# Tuning a minibinder against ribosomal protein bS6c

Our target is bS6c, a protein of the small subunit of the chloroplast ribosome. The site we are looking at is a stretch of its β-sheet, where hydrophobic side chains lie among charged ones, bordered by loops and a helix.

Here is the target: MSLTLNTYETIYVLKPDVTDSLNLSLVNYYKSLLKEKGASNIVVQHRGRRHLSYNIAYYYDGIYVQMNYQANGQLVNFLEKSMRFNENIIRYLTVQQGIVDSVNVY

And here is the starting binder, 79 residues long: SEAEKEVESLYELFKEVLDKKPEENLFTVSIPADEVVDKNGNSLIFMLQERFKEEGFTATVLRGPDDPDLPAILQIRKN

Backbone model:
């Protein structure tokens, strides 16, 4: 039960030399992390290798993985911090649908 | 520039989300702290805001780059 859960989508981009085996291990790792932190309705979609329109840290393509889930905002901050320190992830972005509970606006 | 490349990469990732959710009109993007300001002092969150505006979105910065330990937050509305 969670009346306060928000709907999130996180796309992360792996280095192009990541093997299918390592990719699967990372998917399982992040799914377990989401479950441990209380996320629900977790769906992972492999989006495949894509050419980047720009280079990221000397990489010109990457492997895209999409996760859809419902969670609170604290989980998202934890997830993104974990991805920030993962050496196999070169980019990530989390998008929330709808209004975000925020007290500061520029 | 490198800042422009960073901005474009984030916009492209947002487009991946947008294309799969045509029924949604309001989104919020979290910009990690290490990508809020580039090495030349350019604020990536405000550059990204302008990039979204150029494509016809309404883009509002909900949390700016004042605290390097907190992510910036950009609200995106489809028009």
């Amino acid at each position: 039960m969670s009346l306060t859960l928000n709907t999130y989508e996180t796309i992360y981009v792996l280095k192009p030399d990541v093997t299918d085996s390592l990719n699967l291990s990372l998917v399982n790792y992040y799914k377990s992390l989401l479950k441990e932190k209380g996320a629900s309705n977790i769906v992972v979609q492999h989006r495949g290798r894509r050419h980047l329109s720009y280079n990221i840290a000397y990489y010109y393509d990457g492997i895209y993985v999409q996760m859809n889930y419902q969670a609170n905002g604290q989980l998202v901050n934890f997830l993104e911090k974990s991805m920030r320190f993962n050496e196999n992830i070169i980019r990530y972005l989390t998008v929330q649908q709808g209004i975000v509970d925020s007290v500061n606006v520029y | 520039s490198e800042a422009e490349k960073e901005v474009e990469s984030l916009y492209e990732l947002f487009k991946e989300v947008l294309d799969k959710k045509p029924e949604e009109n309001l989104f919020t993007v979290s910009i990690p702290a290490d990508e809020v300001v580039d090495k030349n002092g350019n604020s990536l969150i405000f550059m990204l805001q302008e990039r979204f505006k150029e494509e016809g979105f309404t883009a509002t910065v909900l949390r700016g780059p004042d605290d390097p330990d907190l992510p910036a937050i950009l609200q995106i509305r489809k028009n």

The binder lays its first helix across the sheet, reaching target L93 and V95, while its first strand pairs with the target backbone at T94 and Q96.

The structures and binding changes here are computational predictions, not measurements. We compare each round with the best design so far, called the reference, and mutations carry forward only when a variant becomes the new reference.

## Round 1: T28→R

We begin in the binder's first strand, where T28 makes a backbone hydrogen bond with target Q96 and rests against V100. With arginine here, computed binding goes up sharply, and this variant becomes the reference.

R28 keeps the backbone bond and lies along target Q96 and I99. Elsewhere, binder E24 gains a hydrogen bond to the backbone of target G98, and binder R77 a salt bridge with target D101. The longer side chain may help settle this target loop against the binder.

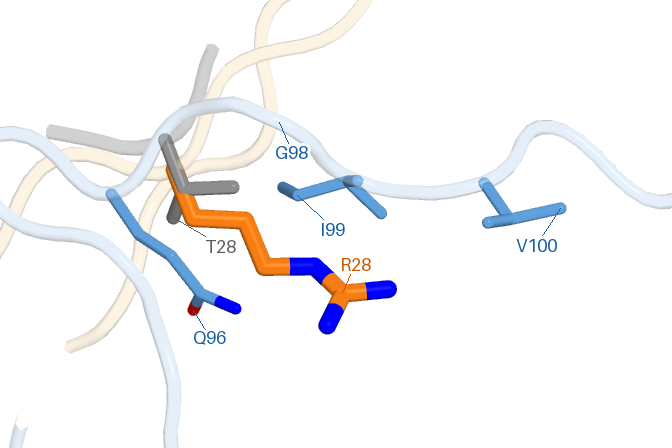
T28→R beside target Q96, I99 and V100, with the old side chain gray, the new one orange and target residues blue. In every panel, a dashed line is a polar contact in that particular model; the text follows the consensus of the predictions, so the two can differ.

## Round 2: V17→N and R28→W

Binder V17, in the first helix, touches target E9 and V95, while R28 lies against target Q96 and I99. Changing them to asparagine and tryptophan is predicted to weaken binding severely.

The model cannot place this binder reliably, so we have no new contacts to read. A polar group beside target V95 could be costly, as could a bulky ring on the paired strand, but we cannot separate the two.

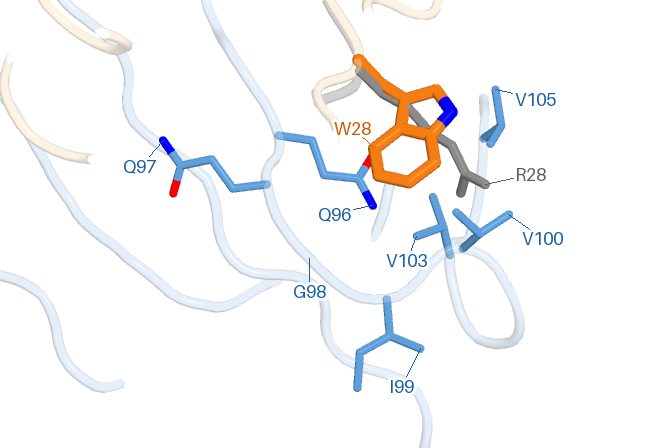
R28→W, with target Q96, I99, V100 and their neighbors.

## Round 3: R28→K and R77→L

Now lysine replaces binder R28, next to target Q96 and I99, and leucine replaces R77, the third-strand residue paired with target D101. Computed binding goes down a long way.

K28 retains the backbone bond and touches target Q96 and Y106, but L77 finds no lasting partner. Other contacts shift too: binder K21 gains a salt bridge with target E9, while binder D34 loses its bridge with target R84, and binder E24 its bond to target G98. A looser hold on the target loop is one plausible cause.

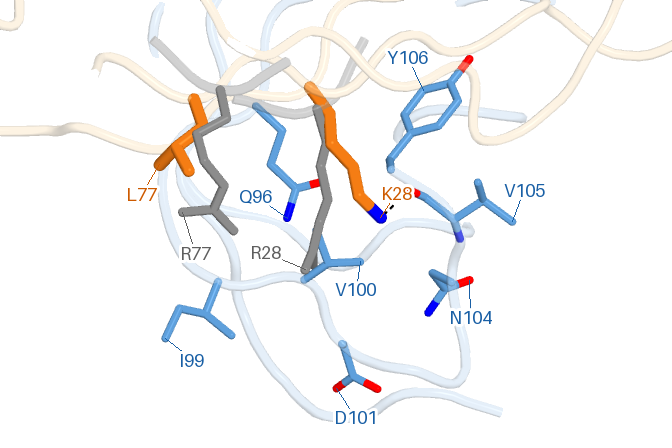
R28→K and R77→L, with target Q96, I99, D101 and Y106.

## Round 4: R28→M and R77→L

The same binder arginines change, the one along target Q96 and I99 to methionine, and the one bridging to target D101 again to leucine. This pair is predicted to diminish binding greatly.

M28 preserves the contacts of R28, whereas L77 gives up the salt bridge. Suspicion falls on R77→L, which both of these rounds share, although neither tests it alone.

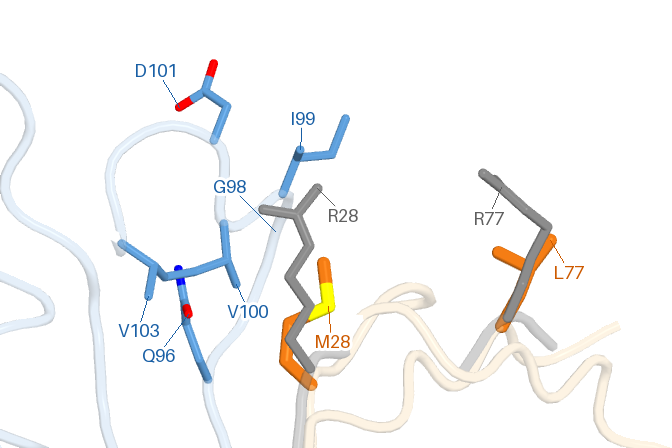
R28→M and R77→L, with target Q96, I99 and D101.

## Round 5: E6→D

Near the start of the binder's first helix, E6 leans on target R91 and forms a salt bridge with it. When it shortens to aspartate, computed binding stays about level.

D6 keeps the bridge without the close packing, and binder E35 also pairs with R91. Meanwhile, binder F14 loses touch with target V95. These gains and losses may roughly cancel.

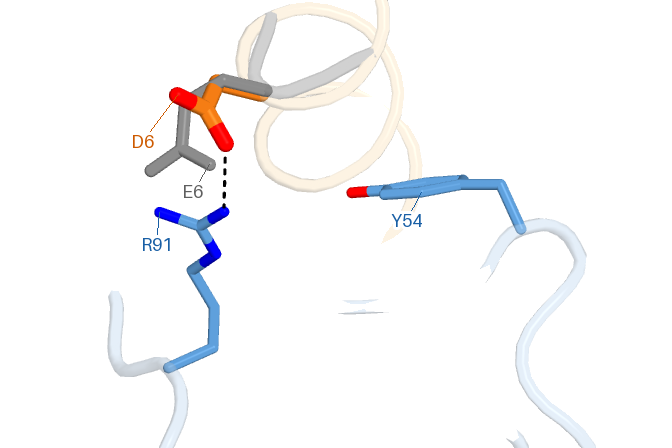
E6→D, with target Y54 and R91.

## Round 6: L10→F and F14→R

Further along that helix, L10 contacts target R91 and L93, and F14 contacts target V95. Putting phenylalanine at 10 and arginine at 14 is predicted to weaken binding.

F10 holds on to target L93 alone, R14 only grazes it, and binder D34 loses its bridge with target R84. A charged group probably suits this hydrophobic patch poorly, though the larger ring at 10 may share the blame.

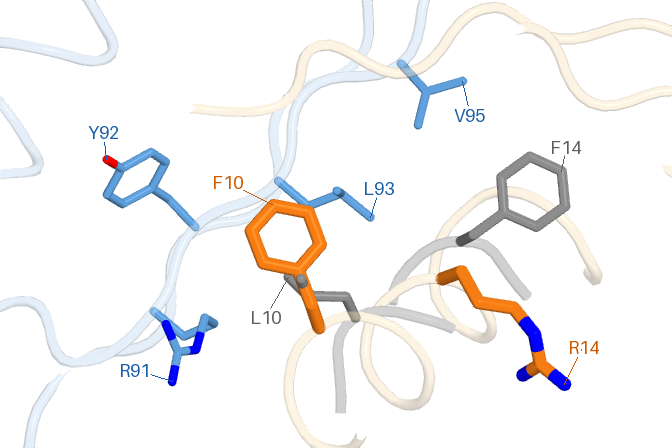
L10→F and F14→R, with target R91, L93 and V95.

## Round 7: N25→R and R77→N

Binder N25 sits in a loop with no regular target partner, and R77 pairs with target D101. Exchange their side chains, and computed binding goes down.

Neither new residue makes a lasting contact. The lost salt bridge is a possible explanation, since the arginine at 25 does not replace it.

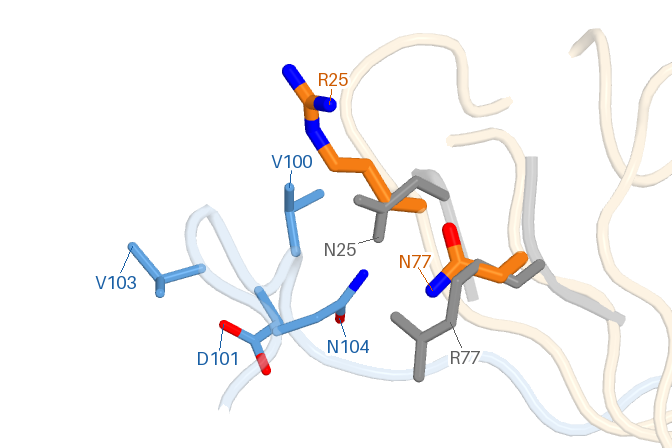
N25→R and R77→N, with target V100, D101, V103 and N104.

## Round 8: K21→R

Just past the binder's first helix, K21 rests against target Q97. Arginine in its place leaves predicted binding essentially unchanged.

R21 forms a hydrogen bond to Q97. Such a bond has to compete with water, which may be why it adds so little.

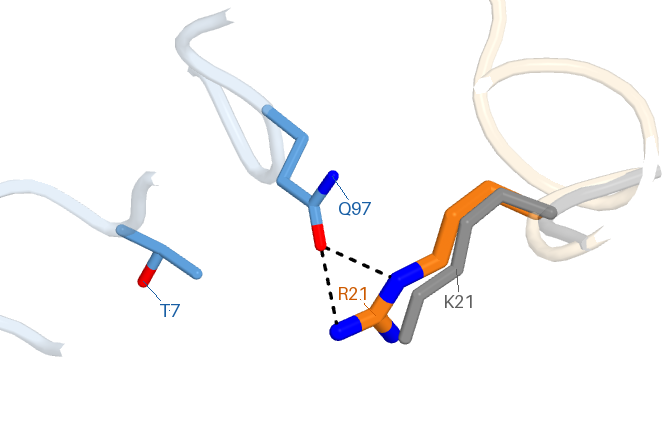
K21→R, with target T7 and Q97.

## Round 9: E6→Q and F14→I

Back in the binder's helix, E6 pairs with target R91 and F14 touches target V95. Glutamine at 6 together with isoleucine at 14 is predicted to boost binding. Both mutations join T28→R in the new reference.

Q6 lies against target Y54 and hydrogen-bonds to it, and I14 settles on target L93. Binder V29 now reaches target V95 and binder E35 pairs with target R91, although some contacts go, including the bridge from binder D34 to target R84. A closer hydrophobic fit, the new bond to Y54, or both could account for the gain.

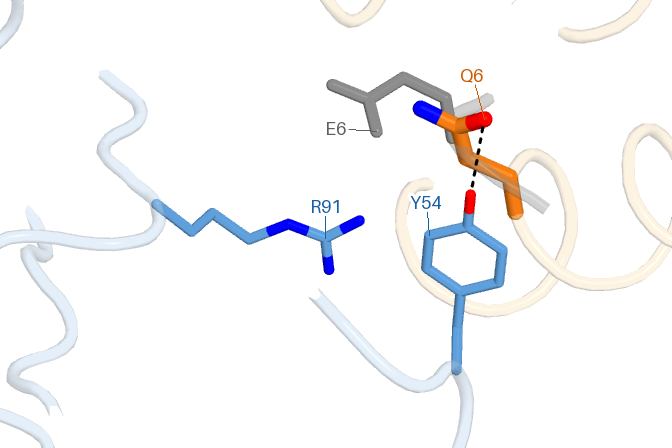
E6→Q, with target Y54 and R91.

## Round 10: S9→N

A helical turn from Q6, binder S9 touches target Y54 and hydrogen-bonds to R91. With asparagine, computed binding hardly moves.

N9 keeps those interactions and adds a hydrogen bond to target S53. Either small polar side chain seems adequate here.

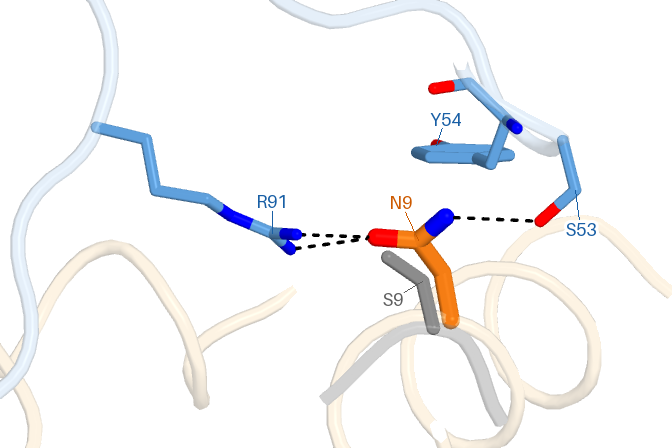
S9→N, with target S53, Y54 and R91.

## Round 11: V17→L and L18→Y

Binder V17 sits against target E9 and V95, and its neighbor L18 just brushes V95. Enlarging them to leucine and tyrosine is predicted to weaken binding substantially.

L17 touches target E9 and I11, and Y18 has no stable contact, so neither holds V95. The extra bulk may spoil the seating of the helix, but we cannot say which mutation matters more.

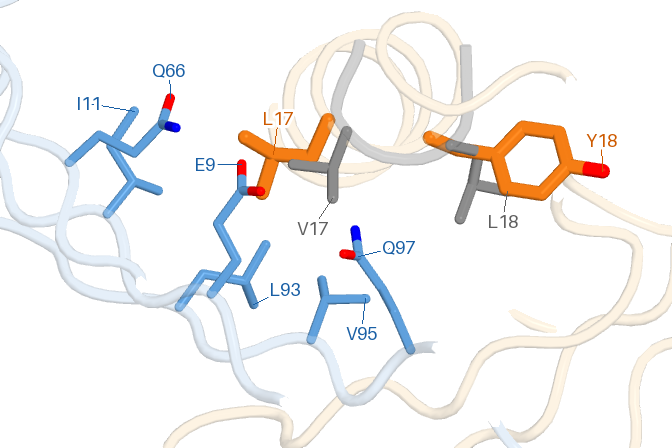
V17→L and L18→Y, with target E9, I11 and V95.

## Round 12: P32→E

In the loop after the binder's first strand, P32 rests on target Y92. When glutamate takes over, computed binding goes down.

E32 still touches Y92 and even forms a salt bridge with target R84, but it also lies near the negative charge of target E80. Binder E35 loses its bridge to target R91. Repulsion and the loss of proline's rigidity may outweigh the new pairing.

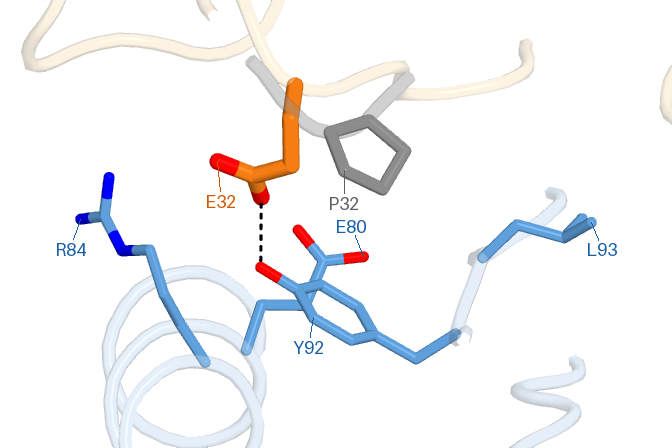
P32→E, with target E80, R84 and Y92.

## Round 13: I14→N

Binder I14, which lies against target L93, becomes asparagine, similar in size but polar. This mutation is predicted to diminish binding steeply.

N14 makes only glancing contact with target L93 and V95, whose side chains offer an amide no hydrogen bonds. Because nothing else is mutated, we have good grounds to infer that position 14 needs a hydrophobic residue.

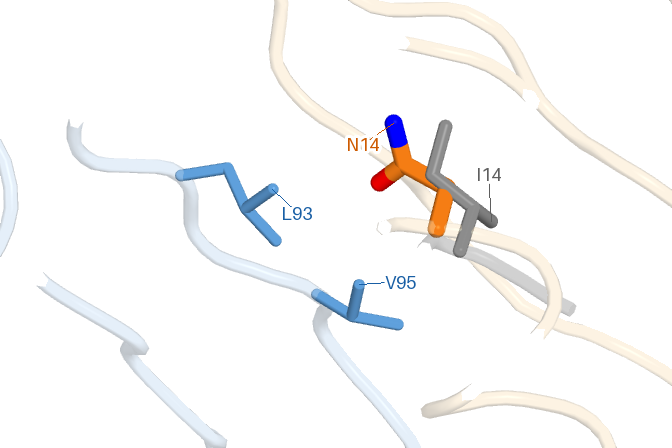
I14→N, with target L93 and V95.

## Round 14: R28→L

In the present reference, binder R28 bonds to the backbone of target Q96 and touches I99. Leucine gives about the same computed binding.

L28 maintains the backbone bond and contacts both Q96 and I99. So a positive charge appears dispensable here, and arginine's advantage over threonine may come from packing by its hydrocarbon stem.

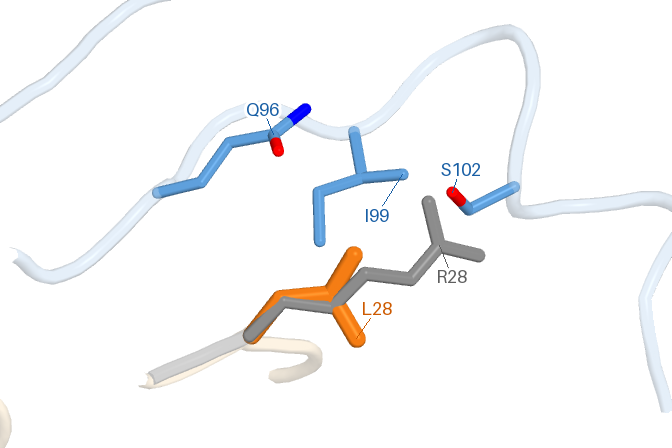
R28→L, with target Q96, I99 and S102.

## Round 15: V17→P and R77→H

Proline replaces binder V17, beside target E9 and V95, and histidine replaces binder R77, the partner of target D101. Predicted binding holds roughly steady.

P17 still touches V95, H77 has no persistent contact, and binder E16 gains a salt bridge with target R47. Proline usually strains a helix, but its compact ring may preserve the packing that matters. The D101 bridge looks expendable in this setting, or perhaps the new bridge compensates.

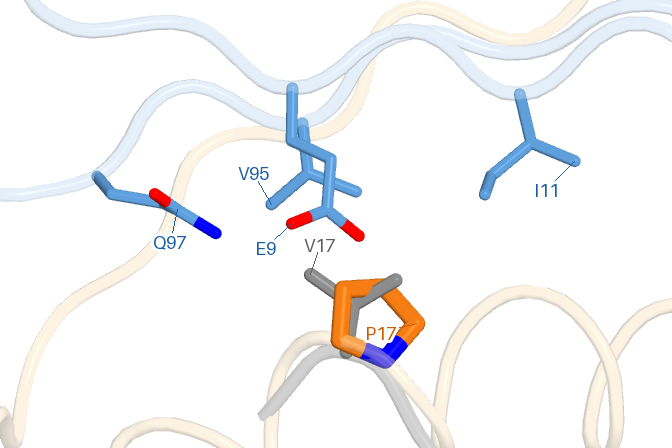
V17→P, with target E9, I11 and V95.

## Round 16: E24→K

Binder E24, in a loop, touches target Q97 and hydrogen-bonds to the backbone of G98. Reversing its charge with lysine makes little difference to computed binding.

K24 rests against G98 without the hydrogen bond, suggesting that neither that bond nor the negative charge is essential.

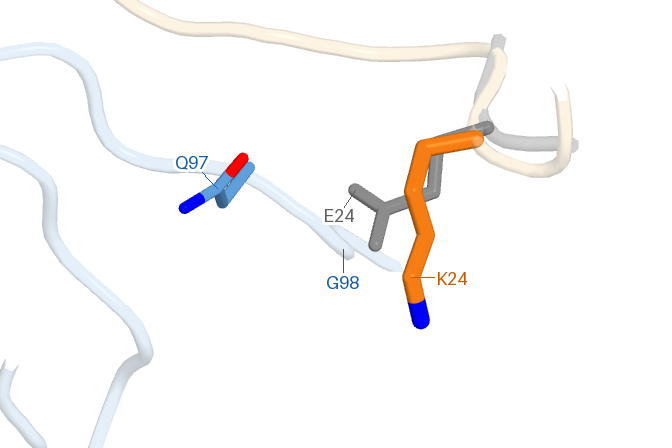
E24→K, with target Q97 and G98.

## Round 17: K21→R

We meet this mutation again, now in a binder carrying Q6 and I14, where K21 still lies against target Q97. Computed binding is once more about unchanged.

R21 makes the same hydrogen bond to Q97 as before, so the two basic residues look interchangeable here.

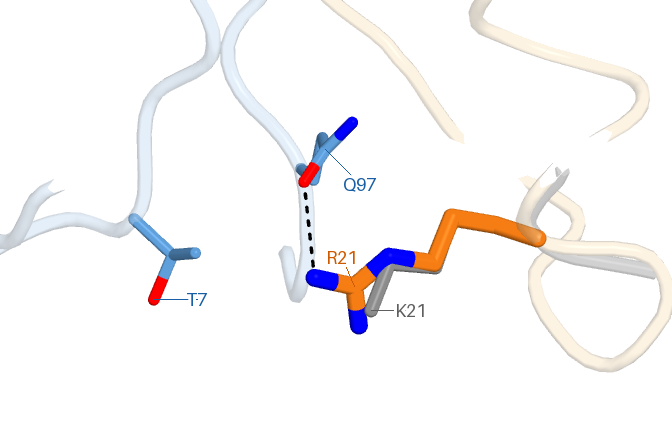
K21→R, shown with target T7 and Q97.

## Round 18: L18→I and R77→D

Binder L18, in faint contact with target V95, becomes isoleucine, and R77, paired with target D101, becomes aspartate. The model predicts no appreciable change in binding.

Neither new side chain engages the target consistently, but binder R28 now touches target S102 and hydrogen-bonds to its backbone, which may offset the lost bridge. The contacts do not fully explain why the variants lacking R77 in rounds 3, 4 and 7 fare worse.

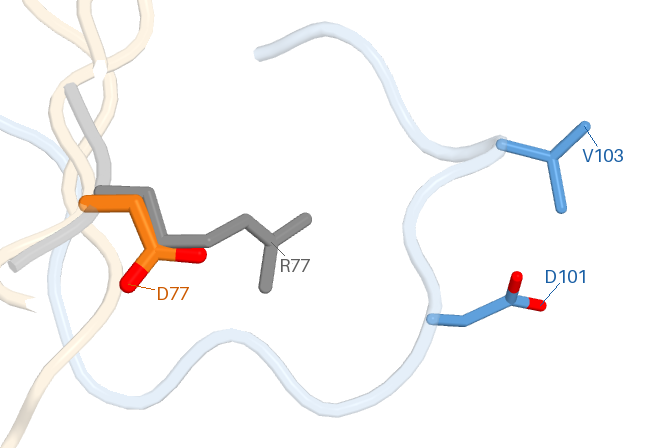
R77→D, with target D101 and V103.

## Round 19: L26→F and Q49→I

L26, in the binder's first strand, touches target I99, while Q49, in its second helix, has no regular target partner. With phenylalanine and isoleucine in these places, computed binding remains much the same.

F26 reaches target D101 as well as I99, and I49 stays unengaged. Binder Q6 gains a backbone hydrogen bond with target R91, and binder L10 a contact with target L93. These additions apparently bring little net benefit.

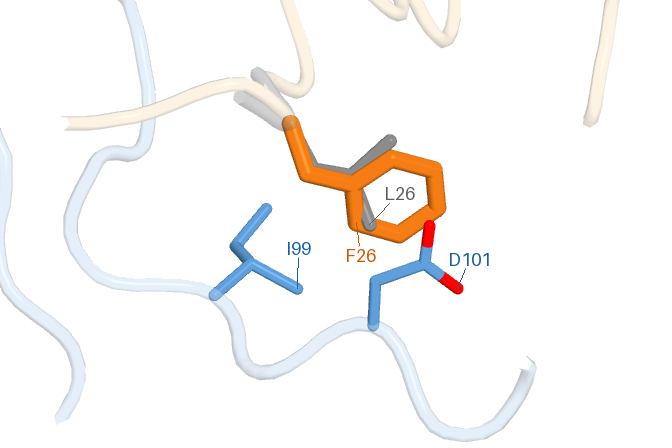
L26→F, with target I99 and D101.

## The design with T28→R, E6→Q and F14→I

The best design overall is the reference from round 9. Together, its three mutations are predicted to strengthen binding greatly over the start, and its interface is modelled with confidence.

Here is its sequence: SEAEKQVESLYELIKEVLDKKPEENLFRVSIPADEVVDKNGNSLIFMLQERFKEEGFTATVLRGPDDPDLPAILQIRKN

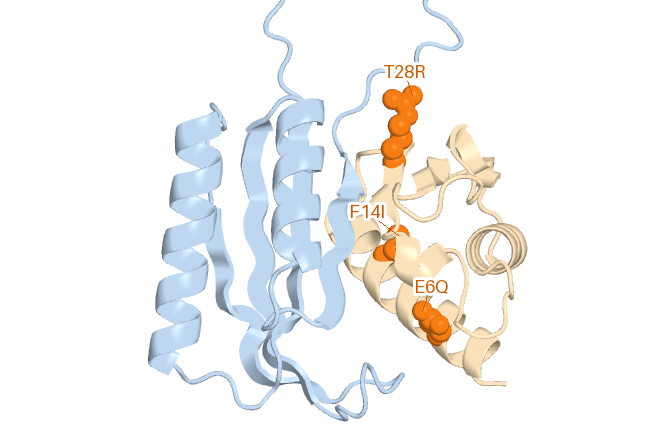
The whole final complex, with the target pale blue, the binder pale orange and the side chains that differ from the start as orange spheres.

So what does this target want? At the center, the predictions favor well-fitted hydrophobic side chains over target L93 and V95, supplied by binder L13, I14, V17, F27 and V29. The clearest case is position 14, where isoleucine far outperforms asparagine. At 17, compact residues that keep touching V95 appear to suit the site.

Along the sheet's edge, the modelled interface pairs the backbone of binder positions 28 and 30 with target Q96 and T94. Position 28 is best served by a side chain that reaches target I99, and arginine and leucine do about equally well.

Around this core, the favored design uses polar partners: binder Q6 for target Y54, binder E16 and E35 for target R50 and R91, and binder K20 for target E9. Binder positions 9, 21 and 24 tolerate the polar alternatives tried. Keeping binder R77 opposite target D101 is a reasonable choice, though its value seems to depend on context.

The predictions argue against a polar residue at binder position 14 and against glutamate at 32, close to target E80. Less certainly, because the mutations come in pairs, they also disfavor added bulk at binder 17 and 18, asparagine at 17 with tryptophan at 28, and leucine at 77.